The binder covers a largely helical surface of an HTH marR-type domain-containing protein, where a stretch of hydrophobic side chains is bordered by acidic and basic ones. It is a 70-residue minibinder whose first two helices make most of the contact, with the third at the edge. All structures and outcomes here are computed predictions, not experimental observations.

Target sequence: MLVKQQAVRPAGLTVAQYAALLVLNDHPGVSAAELARRCRVTPQTMTTILRNLEAADLIVRVPHEVHRNVLETRLTEAGRAAFEVADERASAVERRLADEFSAEERETLRALLARCSKVLTEQA

Starting binder, the first template: SNLSPETLFAILVLKYLEYILAGVDRKKLRYIFRMTLMAMLANAGDEEKYKKAAREGIEELKELEREHQQ

## Variant 1: Met35Gln

Met35Gln, in helix 2, sharply decreases predicted affinity. The methionine lies against the target's Ala19 and Cys39, whereas the glutamine variant has no reliably modelled placement. A polar amide probably suits this nonpolar patch poorly.

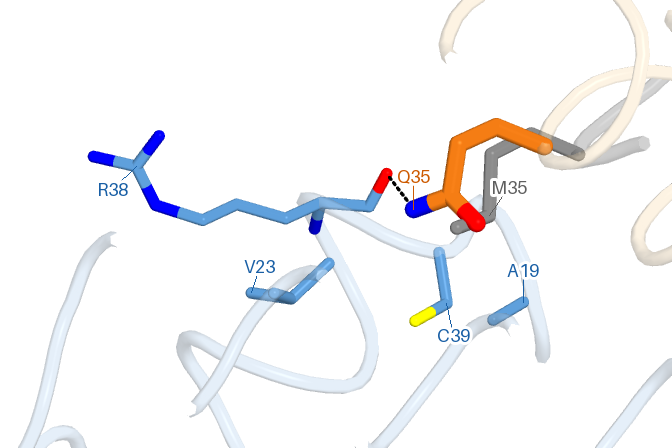
Met35Gln near target Ala19 and Cys39, with the old side chain gray, the new one orange and target residues blue. Here and below, any dashes link polar atoms that lie close in one sampled model; only those that persist from model to model count as bonds in the text.

## Variant 2: Leu14Phe

Leu14Phe, in helix 1, is predicted to be neutral. The ring keeps leucine's contacts with target Cys116 and Ser117 and also reaches Leu113 and Leu120. There seems to be room for the bulk but little reward, so the template keeps leucine.

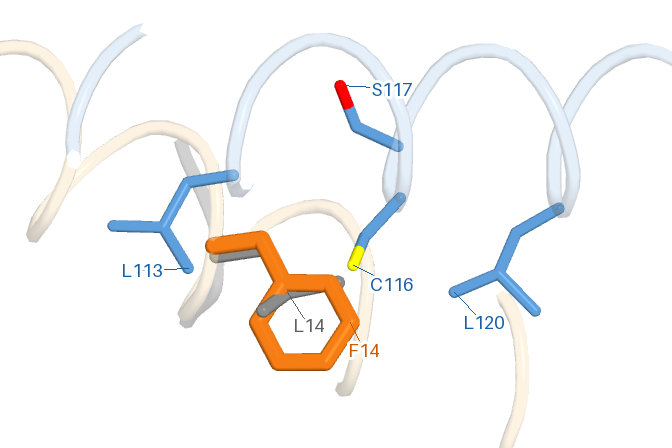
Leu14Phe with target Leu113, Cys116, Ser117 and Leu120.

## Variant 3: Lys15Tyr and Arg26Phe

Together, Lys15Tyr in helix 1 and Arg26Phe in helix 2 rank far lower. The lysine only grazes target Ser117, and the arginine target Arg95 and Ala98, yet their aromatic replacements leave the binder's placement uncertain. Such light contacts do not explain the loss.

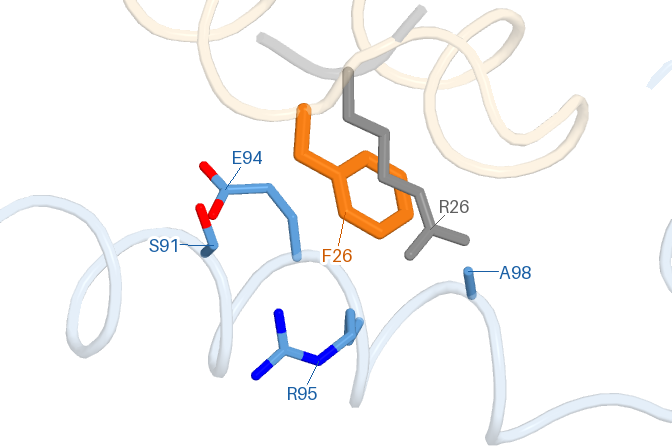
Arg26Phe with target Glu94, Arg95 and Ala98.

## Variant 4: Tyr16Leu and Leu17Met

The modelled interaction gets much weaker with Tyr16Leu and Leu17Met in helix 1. In the template, Tyr16 hydrogen-bonds to target Glu94, and Leu17 brushes target Leu97 and Leu113. The variant yields no dependable complex. Losing the tyrosine hydroxyl may contribute, but the two effects cannot be separated.

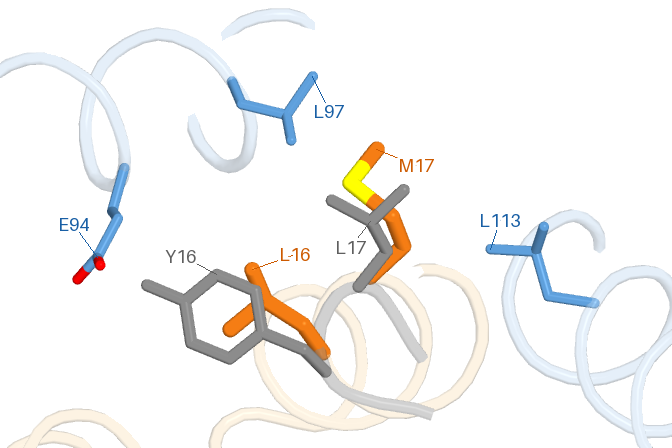
Tyr16Leu and Leu17Met with target Glu94, Leu97 and Leu113.

## Variant 5: Arg30Glu

Arg30Glu, in helix 2, is predicted to be deleterious. Arginine forms salt bridges with target Asp87 and Glu94, while glutamate puts a negative charge beside both. Repulsion likely replaces attraction, outweighing a new contact between binder Arg34 and target Ala90.

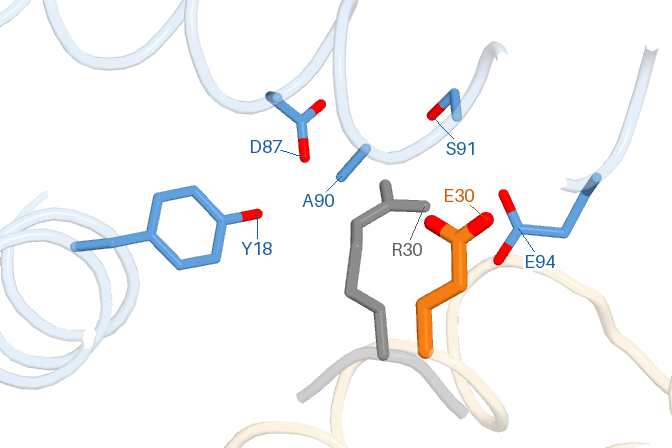
Arg30Glu with target Asp87, Ser91 and Glu94.

## Variant 6: Lys27Leu and Met35Gln

Pairing Lys27Leu with Met35Gln in helix 2 greatly decreases predicted affinity. Leucine cannot keep lysine's salt bridge to target Asp26, and no trustworthy binding mode emerges. Met35Gln alone already ranks far lower, so this says little about position 27.

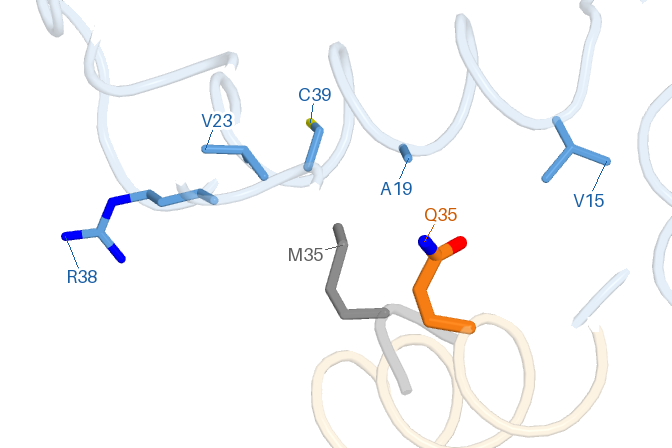
Met35Gln with target Ala19, Val23 and Cys39.

## Variant 7: Ile11Leu

With Ile11Leu in helix 1, the design ranks lower. The side chain keeps target Thr121 but trades Leu120 for Ser117, while binder Leu14 makes the opposite trade. The isomers are equal in size, so isoleucine's branching presumably fits better.

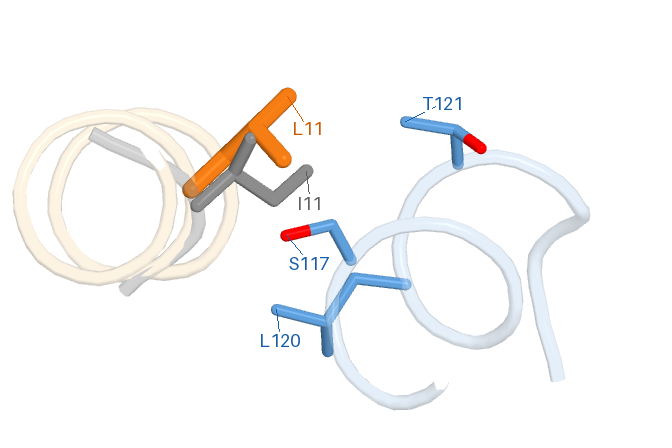
Ile11Leu with target Ser117, Leu120 and Thr121.

## Variant 8: Ile20Tyr and Met38Ile

Ile20Tyr in helix 1 and Met38Ile in helix 2 jointly weaken the modelled interaction. Position 20 stays against target Glu94 but loses Leu97, and position 38 keeps target Ala19 while moving from Ala16 to Val15. The lost hydrophobic contact with Leu97 is a plausible cause, though neither change is tested alone.

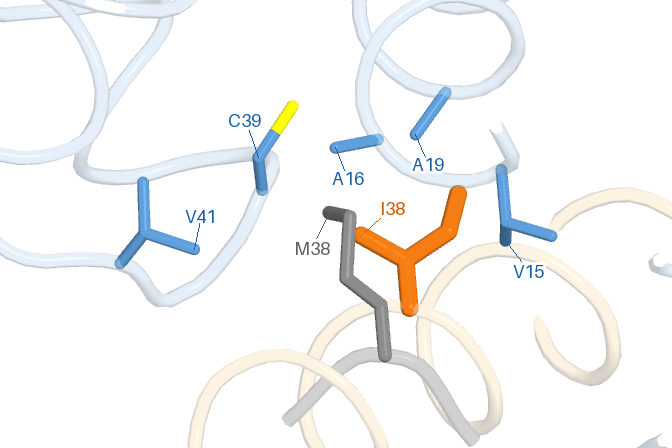
Met38Ile with target Val15, Ala16 and Ala19.

## Variant 9: Leu17Ile

Leu17Ile, in helix 1, greatly increases predicted affinity, and this variant becomes the template. Where leucine only skims target Leu97 and Leu113, isoleucine rests firmly on Leu113. Binder Tyr16, Leu21 and Leu41 gain packing against target Glu94, Phe101 and Val15, respectively, although binder Lys27 loses its salt bridge. Branching nearer the backbone may help the whole interface settle.

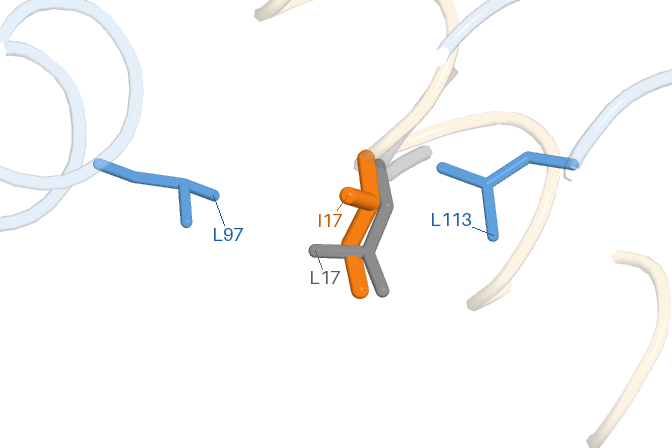
Leu17Ile with target Leu97 and Leu113.

## Variant 10: Arg34Tyr

Arg34Tyr, in helix 2, is predicted to be beneficial and is carried forward. Both side chains lie against target Tyr18, but an aromatic ring may match it better than a flexible, charged chain does. Meanwhile binder Tyr31 gains contact with target Val23, and binder Met35 loses contact with target Arg40.

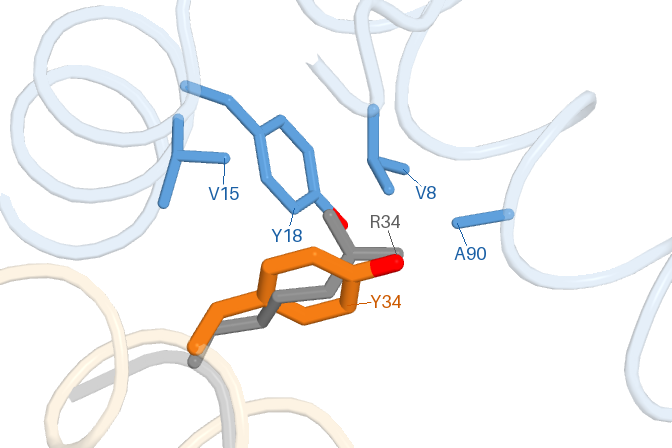
Arg34Tyr with target Val15, Tyr18 and Ala90.

## Variant 11: Leu21Tyr

Leu21Tyr, in helix 1, ranks far below the template. Leucine nestles among target Phe101, Arg106, Leu109 and Arg110, whereas tyrosine hardly reaches Phe101. The binder shifts, and its Ile11, Lys15 and Ile17 all lose contacts, suggesting that the ring does not fit this site.

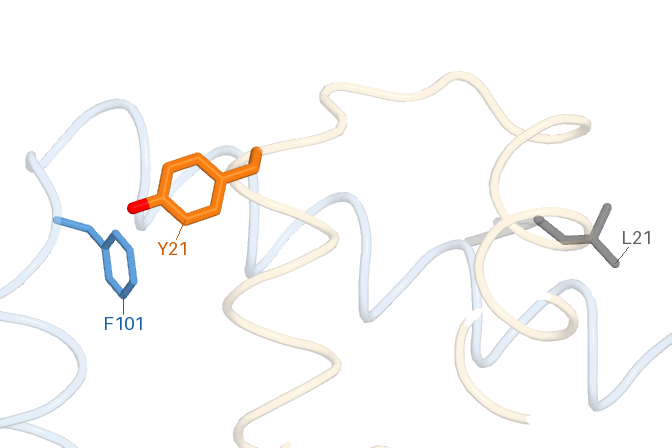
Leu21Tyr near target Phe101, with the old binder laid onto the new pose.

## Variant 12: Met35Val and Glu65Tyr

The modelled interaction gets stronger with Met35Val in helix 2 and Glu65Tyr in helix 3, and both join the template. Methionine touches target Ala19, Leu22, Val23 and Cys39; valine, still nonpolar, keeps only Cys39. Tyr65 grazes target Arg110, where glutamate has no lasting contact. Binder Arg30, Tyr31 and Glu56 gain packing, though Arg30 loses a hydrogen bond to target Ser91. Neither change can be credited alone.

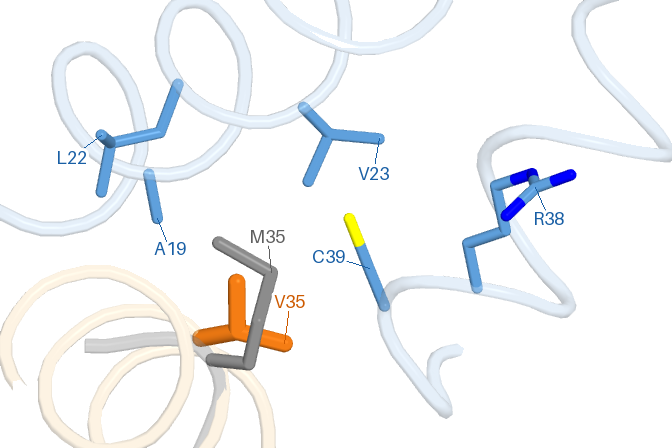
Met35Val with target Ala19, Leu22, Val23 and Cys39.

## Variant 13: Glu56Ile

Glu56Ile, in helix 3, leaves predicted affinity about the same and is not kept. Isoleucine still leans on target Arg40 but gives up the salt bridge. A new hydrogen bond from binder Thr36 to that arginine may compensate.

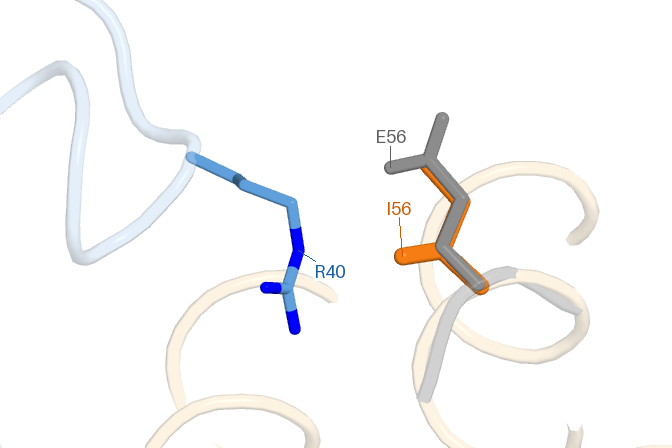
Glu56Ile with target Arg40.

## Variant 14: Arg30Glu

On the current template, Arg30Glu again decreases predicted affinity. Glutamate gains a hydrogen bond to target Ser91, but like charges replace the salt bridges to Asp87 and Glu94, and some packing is lost elsewhere. The agreement across two templates supports an electrostatic explanation.

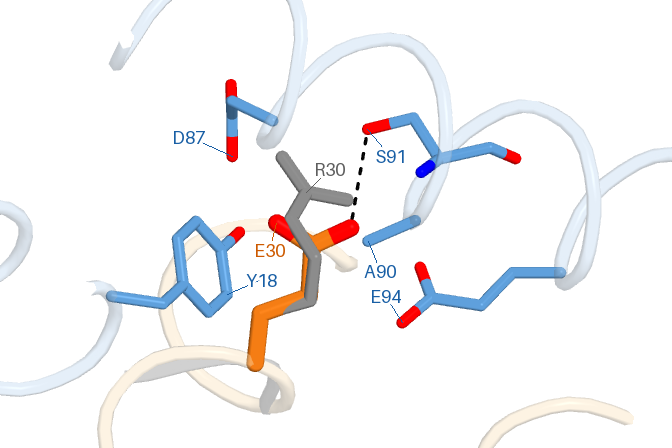
Arg30Glu with target Asp87, Ala90, Ser91 and Glu94.

## Variant 15: Met38Ala

Met38Ala, in helix 2, ranks level with the template, which stays as it is. Methionine spans target Ala16, Ala19, Ala20 and Cys39, while alanine meets only Val15. New contacts from binder Tyr34 to target Ala90 and from binder Thr36 to target Arg40 may offset the loss.

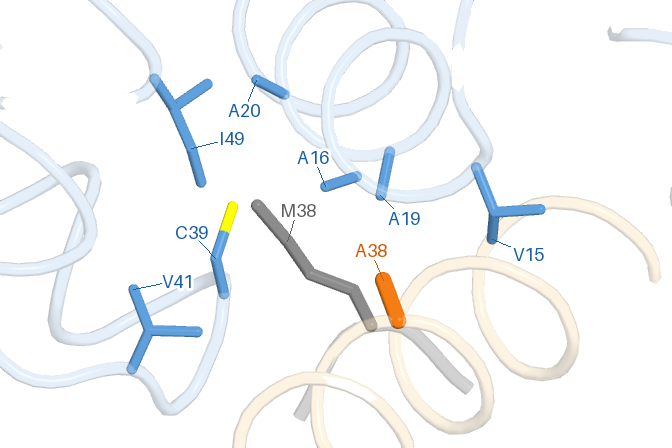
Met38Ala with target Val15, Ala16, Ala19, Ala20 and Cys39.

## Variant 16: Leu3Asn

Leu3Asn, in the binder's N-terminal loop, is predicted to be neutral and is not adopted. Leucine rests on target Thr121 and Ala124, while asparagine merely brushes Leu120 and Thr121. This peripheral packing appears to matter little.

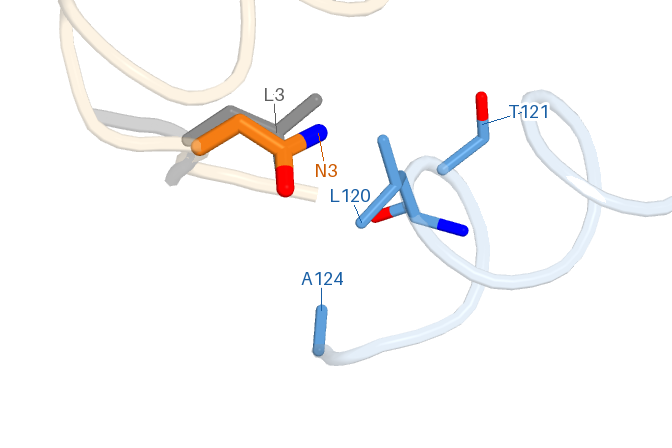
Leu3Asn with target Leu120, Thr121 and Ala124.

## The design and the target's preferences

The best design is variant 12, which carries Leu17Ile, Arg34Tyr, Met35Val and Glu65Tyr. It ranks far higher than the start, and its interface is predicted with confidence.

Final sequence: SNLSPETLFAILVLKYIEYILAGVDRKKLRYIFYVTLMAMLANAGDEEKYKKAAREGIEELKELYREHQQ

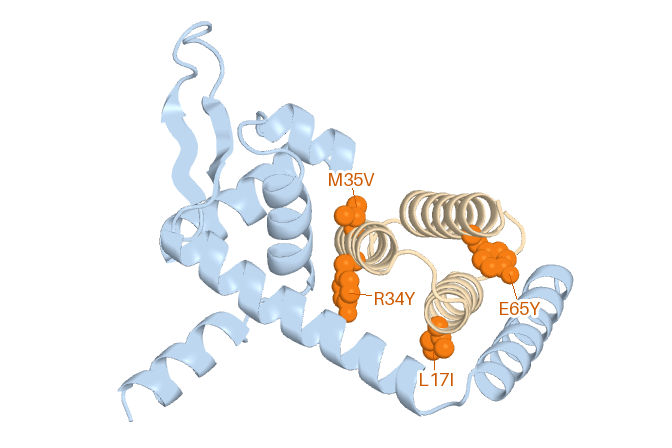
The whole final complex, with the target pale blue, the binder pale orange and side chains that differ from the start as orange spheres.

Along binder helix 1, the predictions favor precisely shaped aliphatic side chains: isoleucine at 11 against target Leu120 and Thr121, isoleucine at 17 against target Leu97 and Leu113, and leucine at 21 beside target Phe101 and Leu109. Binder Tyr16 and Ile20 seem worth keeping, though that evidence comes from paired changes.

On helix 2, they favor arginine at 30 facing target Asp87 and Glu94, tyrosine at 34 against target Tyr18, and a nonpolar residue at 35 beside target Cys39. Binder positions 3, 14, 38 and 56 each tolerate the single change tried, so more contact does not necessarily mean higher predicted affinity. The choices to avoid in the binder are leucine at 11 or 17, a bulky tyrosine at 21, a negative charge at 30 and a polar glutamine at 35.